A phenylalanine on a strand of the target, a UPF0261 domain-containing protein from Pseudomonadota, was the most distinctive residue of the site, which also took in a loop bearing an aspartate and a short helical stretch. The binder was a nanobody, numbered sequentially along its chain rather than by an antibody scheme. All structures and binding effects described here were computed predictions, not measurements.

Target sequence: MLAGALDLTTTEVCDLLFDGVLACGPERFDAIAHSQIPYVGSCGALDMVNFGSPATIPVKYADRLFYEHNAQVTLMRTTEQENIEMARWIGEKLNRCEGEVRFLIPEGGFSALDAPGQPFWDEKALQAFIHTLQETVIQTDKRRLVHYPFNINDPQFAQAAVENFKEIAKSPSH

Starting nanobody: DVQLQESGGGLVQAGGSLRLSCAASGSILSLNVIGWWRQAPGKEREFVARILFNGTKQLADSVKGRFTISIDSAENTLALQMNRLKPEDTAVYYCFAVLKDKYWGQGTQVTVSS

Backbone model:
Amino acid sequence: MLAGALDLTTTEVCDLLFDGVLACGPERFDAIAHSQIPYVGSCGALDMVNFGSPATIPVKYADRLFYEHNAQVTLMRTTEQENIEMARWIGEKLNRCEGEVRFLIPEGGFSALDAPGQPFWDEKALQAFIHTLQETVIQTDKRRLVHYPFNINDPQFAQAAVENFKEIAKSPSH
Amino acid sequence: DVQLQESGGGLVQAGGSLRLSCAASGSILSLNVIGWWRQAPGKEREFVARILFNGTKQLADSVKGRFTISIDSAENTLALQMNRLKPEDTAVYYCFAVLKDKYWGQGTQVTVSS
Repeated sequence: MLAGALDLTTTEVCDLLFDGVLACGPERFDAIAHSQIPYVGSCGALDMVNFGSPATIPVKYADRLFYEHNAQVTLMRTTEQENIEMARWIGEKLNRCEGEVRFLIPEGGFSALDAPGQPFWDEKALQAFIHTLQETVIQTDKRRLVHYPFNINDPQFAQAAVENFKEIAKSPSH
Repeated sequence: DVQLQESGGGLVQAGGSLRLSCAASGSILSLNVIGWWRQAPGKEREFVARILFNGTKQLADSVKGRFTISIDSAENTLALQMNRLKPEDTAVYYCFAVLKDKYWGQGTQVTVSS
């Protein structure tokens, strides 16, 4: 019996949509939809697109906010509009899932850089993601968005993720 | 809040040179990005050159080999050296910075006569 999936960091979606170096394929989430196993997901690191060294950053991003993680990794803050696009993309994928799905929303930010006082904190972009995801996802008794006041990296968020996973993995959904 | 002020624009014959300067109200070295954009009449604003937080320089393909971007930290200014100017380089040139928000200068006109 499959226990489920716990998938809190979905930055590969961000990189797929915006030309980052960690891009997933467009089939991301399809296995969850097909298998219908219990799924707990979140939006960890959706505040950022991952690039290599600064010289490799596409010129089309000439007016963006960057953060140097190290000499080989540069991060770019996603915009309000990009958060709308990500939320719509993810929400449409979640709507194809018919099993137990919980998508946990850390209202305190999507990464350590995306917290009040930190370089990538952008309340408008954060709220654009949350609002668009709420508009897009068709919530049911099995498919739910669950909001928490924590940052993705806060111990309370990790605890909430584990508790949500235990709840849906133990539930006799059949 | 970052204030940016450009200078050095003017009229020059094709093949000539100009040097643009941009003064910033705060330390240029503290900026995430600083650079130049330009806008020709009836066209959208386009990227010219930038310097990133670690000193990496990037230039648009259309100006590579002709333009050089640099920071004078002693004067706290950004410079754009424009050589072998062409009529298609005619535009208003804007100094541009990112700290957390985006900031624009007022622009300086560059006109290249044939």

## Trial 1: Arg50→Leu

Binder Arg50, in CDR2, hydrogen-bonded to the backbone of target Tyr61 and Ala62 and lay against Ala62. Under Arg50→Leu, predicted affinity fell sharply, and the starting design was kept. The variant could not be placed on the target with confidence. A leucine side chain donates no hydrogen bonds, which probably left this loop backbone without a partner.

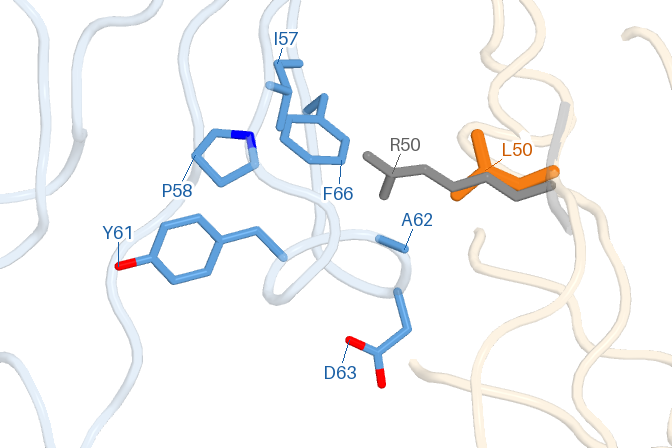
Arg50→Leu near target Tyr61, Ala62 and Asp63, with the old side chain gray, the new one orange and target residues blue. Each close-up shows one of several predicted models, with close polar atoms joined by dashes; only those that persist from model to model count as bonds in the text.

## Trial 2: Thr56→Arg + Lys102→Gly

Binder Thr56, in CDR2, rested on target Pro54 and Ala55, while Lys102, in CDR3, formed a salt bridge with target Asp63. Evaluation of the pair suggested much poorer binding, and both were dropped. No reliable complex emerged. Glycine removed a charge pair and arginine brought a charge to a nonpolar patch, so either could have been responsible.

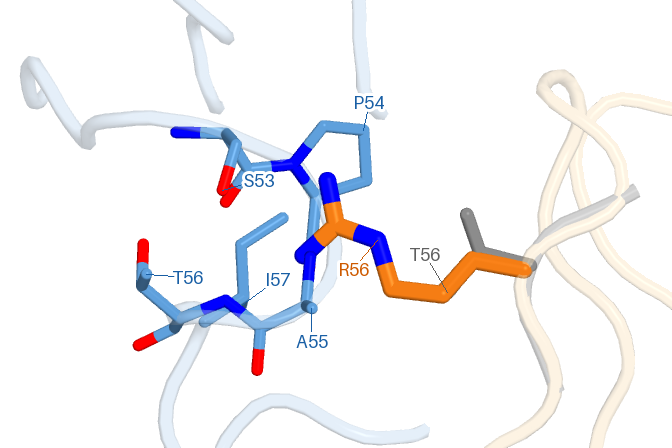
Thr56→Arg near target Pro54 and Ala55, with the variant laid onto the earlier design's pose.

## Trial 3: Arg50→Lys

This substitution kept the positive charge of binder Arg50, the partner of the target backbone at Tyr61 and Ala62. It appeared to hurt predicted binding and was not kept. The loss was smaller than with leucine, but the placement was again uncertain. Charge alone seemed insufficient, perhaps because lysine lacks the reach and spread of hydrogen-bond donors of arginine's guanidinium group.

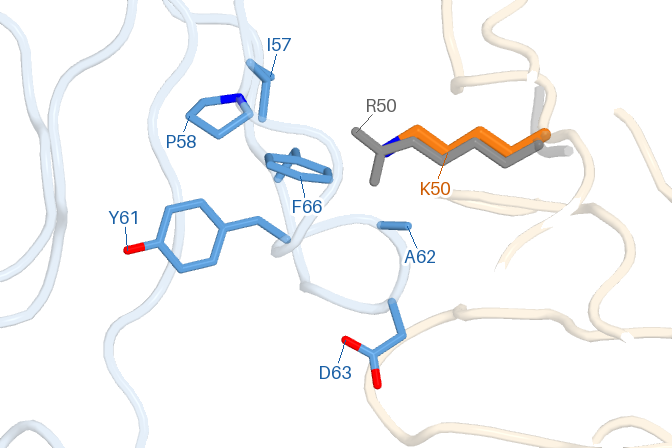
Arg50→Lys beside target Tyr61, Ala62 and Asp63.

## Trial 4: Phe96→Leu

Binder Phe96, in CDR3, lay against target Asp63. With Phe96→Leu, predicted affinity rose, and the variant became the best design so far. Leucine kept the Asp63 contact, while binder Arg50 lost its bond to Tyr61 and its packing on Ala62, and binder Phe53 left target Pro54. A smaller side chain may have fitted more easily, but the contacts did not explain the gain.

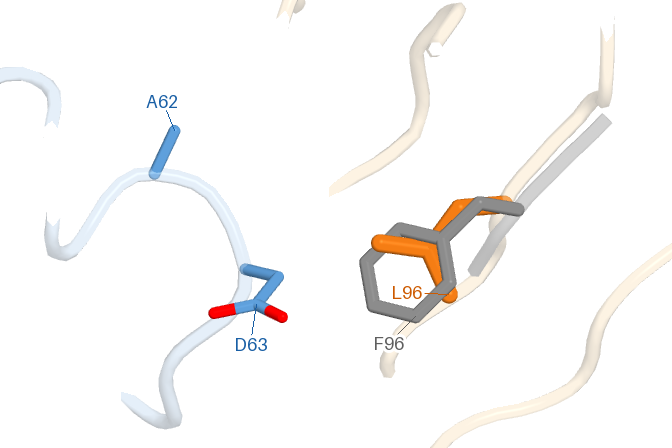
Phe96→Leu beside target Ala62 and Asp63.

## Trial 5: Val33→Gln + Thr56→Trp

Binder Val33, in CDR1, touched target Phe66, and binder Thr56 now touched only Pro54. The calculation suggested much better binding for the pair, and both were carried forward.

Gln33 hydrogen-bonded to the backbone of target Ala62 and Arg64, and Trp56 covered Pro54 and Ala55. Elsewhere, binder Arg50 settled against Ala62, Val98 met Leu65, and Lys100 bonded to the Gln118 backbone. Binder Leu52 lost contact with Phe66, and Gln58 lost its bond to the Ile57 backbone. An amide plausibly suited the exposed loop backbone, and a broad ring the nonpolar helical patch, but their contributions were not separated.

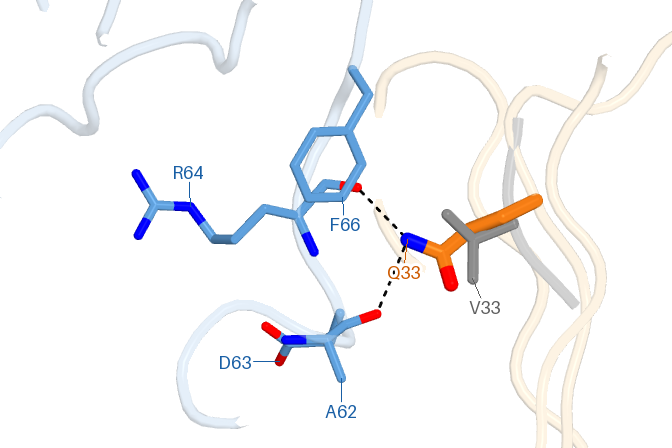
Val33→Gln near target Ala62, Arg64 and Phe66.

## Trial 6: Asn32→Gln + Leu96→Met

Binder Asn32, in CDR1, touched target Leu65 and hydrogen-bonded to the Phe66 backbone, while binder Leu96 contacted Asp63. The pair appeared to hurt predicted binding badly and was discarded. The model found no dependable binding position. Glutamine's extra methylene may have carried the amide past its backbone partner, although this trial could not exclude an effect of methionine.

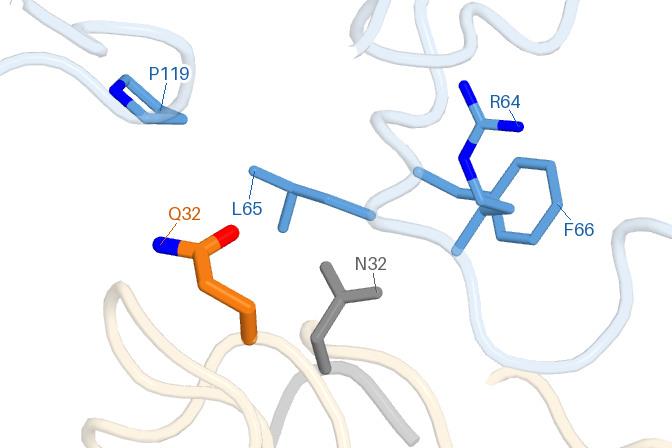
Asn32→Gln near target Leu65 and Phe66.

## Trial 7: Asn54→Gly

Binder Asn54, in CDR2, only grazed target Pro54 and Glu68. Under Asn54→Gly, predicted affinity went up, giving a new best design so far. Glycine made no steady target contact, but binder Leu52 regained Phe66 and binder Phe53 reached Thr74. Glycine tolerates backbone angles that strain other residues, so it may have let the CDR2 turn seat these neighbors better.

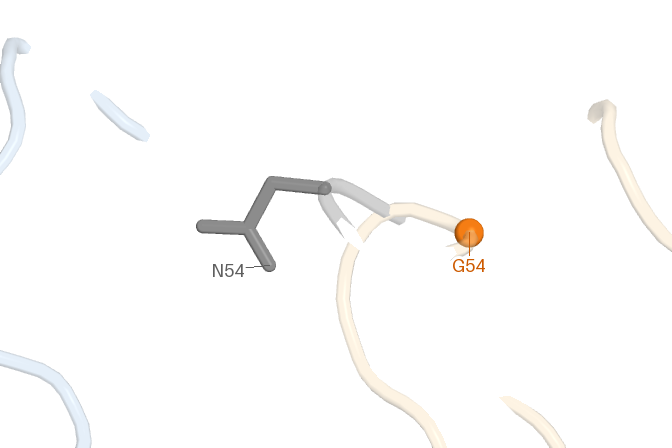
Asn54→Gly, with the old binder laid onto the new pose and no target residue close enough to be drawn.

## Trial 8: Phe53→Leu

Binder Phe53, in CDR2, lay across target Phe66, Tyr67, Glu68 and Thr74. Modelling Phe53→Leu suggested far weaker binding, so phenylalanine stayed. The variant had no well-defined position on the target. Leucine is also hydrophobic, but probably could not cover this strand surface as a flat ring did.

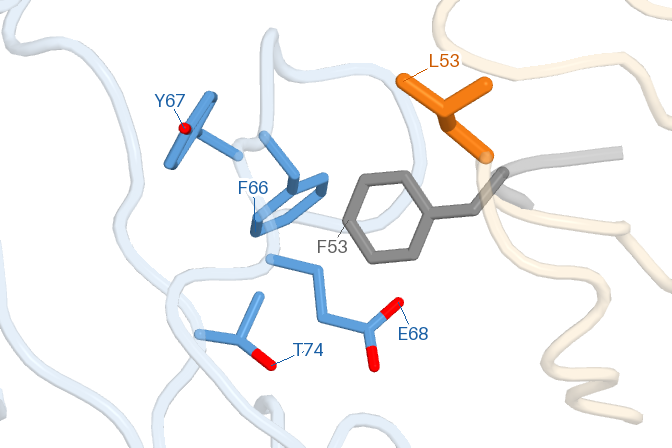
Phe53→Leu near target Phe66, Tyr67, Glu68 and Thr74.

## Trial 9: Asn32→Gly + Phe53→Tyr

Both binder residues engaged the target strands, Asn32 at Leu65 and Phe66, and Phe53 from Phe66 to Glu68 and at Thr74. Together the substitutions looked very damaging to predicted binding, and neither was kept. The complex could not be modelled confidently. Glycine removed a hydrogen-bonding side chain and tyrosine added a hydroxyl that may not have fitted, leaving the cause unresolved.

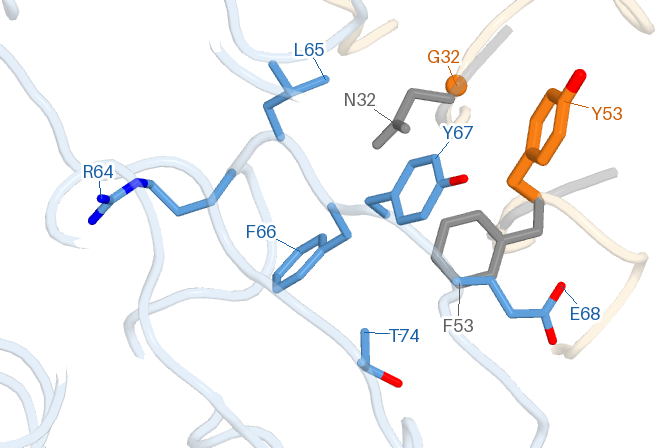
Asn32→Gly + Phe53→Tyr near target Leu65, Phe66, Glu68 and Thr74, with the variant laid onto the earlier design's pose.

## Trial 10: Asn32→Ser + Leu99→Met

Binder Asn32 combined its Phe66 backbone bond with packing on Leu65 and Phe66, whereas Leu99, in CDR3, only brushed target Leu65. With this pair, predicted affinity went down, and the best design so far stood. Ser32 kept the hydrogen bond but lost the packing, and Met99 remained marginal. Binder Phe47 also left Val59, and Lys100 lost its bond to the Trp121 backbone. Serine may have been too small, though it was not tested alone.

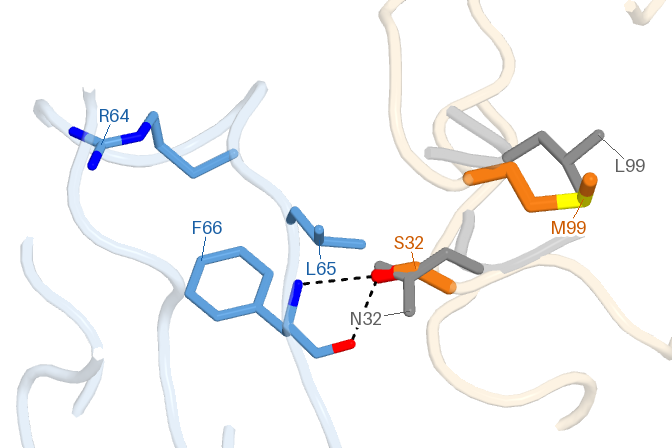
Asn32→Ser + Leu99→Met near target Arg64, Leu65 and Phe66.

## Trial 11: Leu96→Met

Binder Leu96, which rested on target Asp63, was here changed by itself. The calculation suggested essentially unchanged binding, and leucine was retained. Methionine made the same contact, so the position seemed to accept either medium-sized nonpolar side chain. This pointed to Asn32→Gln as the likelier cause of the loss in trial 6.

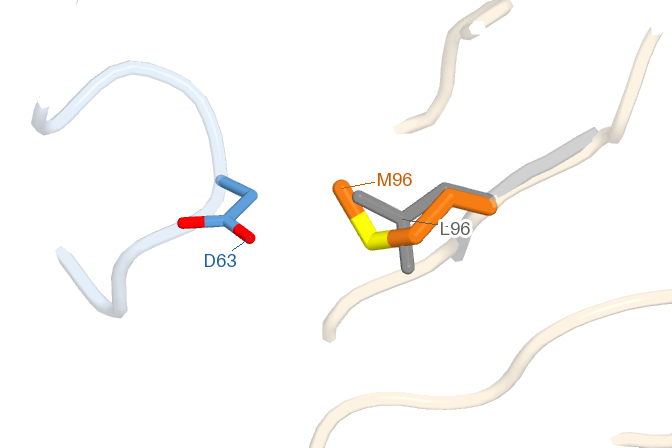
Leu96→Met beside target Asp63.

## Trial 12: Asn32→Leu + Leu96→Tyr

Binder Asn32 lay on target Leu65 and Phe66 and bonded to the latter's backbone, and binder Leu96 touched Asp63. The pair appeared to weaken predicted binding severely and was dropped. No trustworthy placement was obtained. Leucine resembles asparagine in size but cannot form the side-chain hydrogen bond, while tyrosine may have crowded Asp63. Either or both could have contributed.

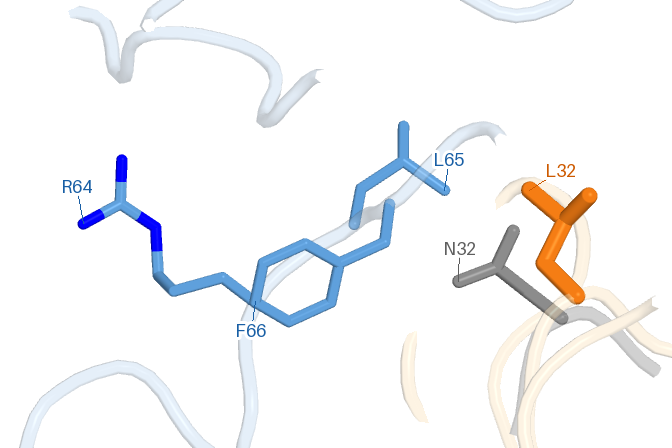
Asn32→Leu near target Arg64, Leu65 and Phe66.

## Trial 13: Leu52→Ile + Val98→Ile

Binder Leu52, in CDR2, bridged target Pro54 and Phe66, and Val98, in CDR3, touched target Leu65. Under the paired substitutions, predicted affinity fell steeply, and neither was adopted.

Ile52 kept only Pro54, and Ile98 met Asp63 instead of Leu65. Binder Phe53 gained Pro54, Trp56 bonded to Glu68, and Gln58 bonded to the Ile57 backbone. However, Gln33 lost its bond to Ala62, Trp56 left Ala55, and Lys100 lost its bond to Gln118. Small changes in shape had apparently shifted the interface, and the new contacts did not compensate.

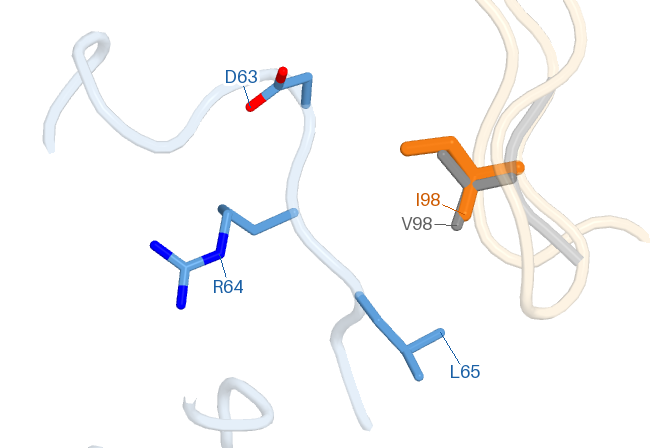
Val98→Ile near target Asp63, Arg64 and Leu65.

## Trial 14: Leu96→Pro

Proline replaced binder Leu96, the neighbor of target Asp63. Evaluation suggested much poorer binding, and leucine again stayed. The variant's position on the target was uncertain. Proline restricts the backbone and lacks an amide hydrogen, so it may have distorted the strand leading into CDR3.

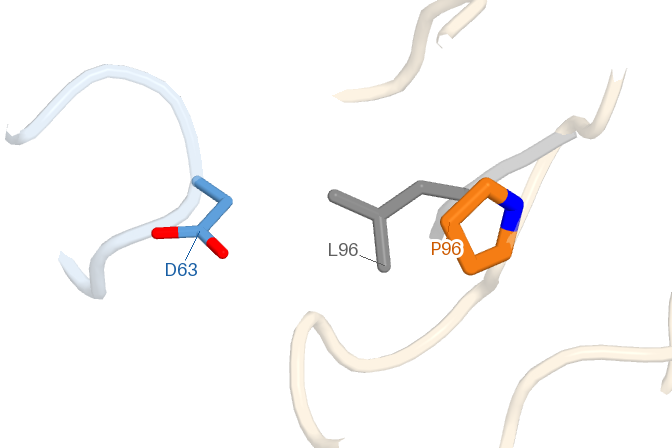
Leu96→Pro beside target Asp63, with the variant laid onto the earlier design's pose.

## Trial 15: Phe53→Pro

Binder Phe53 spanned target Phe66, Tyr67, Glu68 and Thr74. Phe53→Pro looked highly detrimental to predicted binding and was not kept. No credible complex resulted. Like leucine, proline removed the aromatic surface, and it may also have bent CDR2.

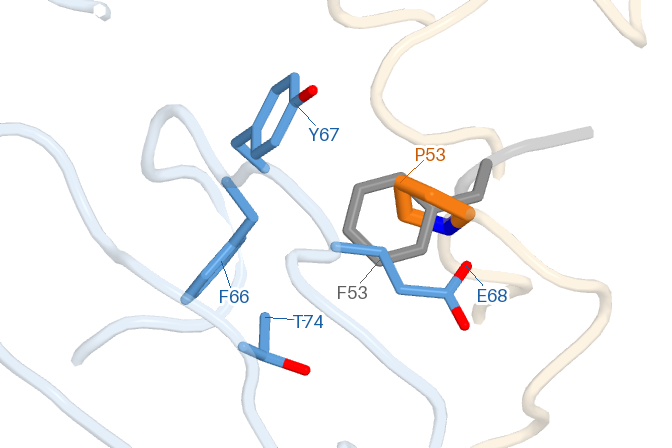
Phe53→Pro near target Phe66, Tyr67, Glu68 and Thr74.

## The final design and the target's preferences

The best design overall came from trial 7 and carried Val33→Gln + Asn54→Gly + Thr56→Trp + Phe96→Leu. It was predicted to bind far better than the starting nanobody, with a confidently modelled interface.

Final nanobody: DVQLQESGGGLVQAGGSLRLSCAASGSILSLNQIGWWRQAPGKEREFVARILFGGWKQLADSVKGRFTISIDSAENTLALQMNRLKPEDTAVYYCLAVLKDKYWGQGTQVTVSS

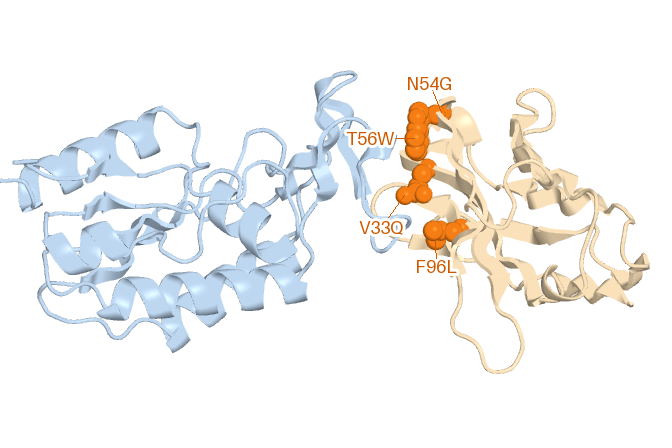
The final complex, with the target pale blue, the binder pale orange and the side chains that differ from the start as orange spheres.

The predictions favored polar side chains able to reach the target's exposed backbone: binder Arg50 to Ala62, Gln33 to Ala62 and Arg64, Asn32 to Phe66, and Lys100 to Gln118 and Trp121. Around these, they favored well-fitted nonpolar groups, with binder Phe53 across the strands, Leu52 between Pro54 and Phe66, Trp56 over Pro54 and Ala55, and Val98 on Leu65. Target Asp63 was met by a salt bridge from Lys102 and by leucine or methionine at binder position 96. Framework residues Trp37 and Phe47 lay against the same target loop, and glycine was preferred at binder position 54.

The clearest things to avoid were leucine or lysine at binder position 50, loss of the ring at 53, and proline at 96. Every variant that altered Asn32 also fared worse, as did those altering Leu52, Val98 or Lys102, but these substitutions were tested only in pairs, so their individual effects on predicted binding remained uncertain.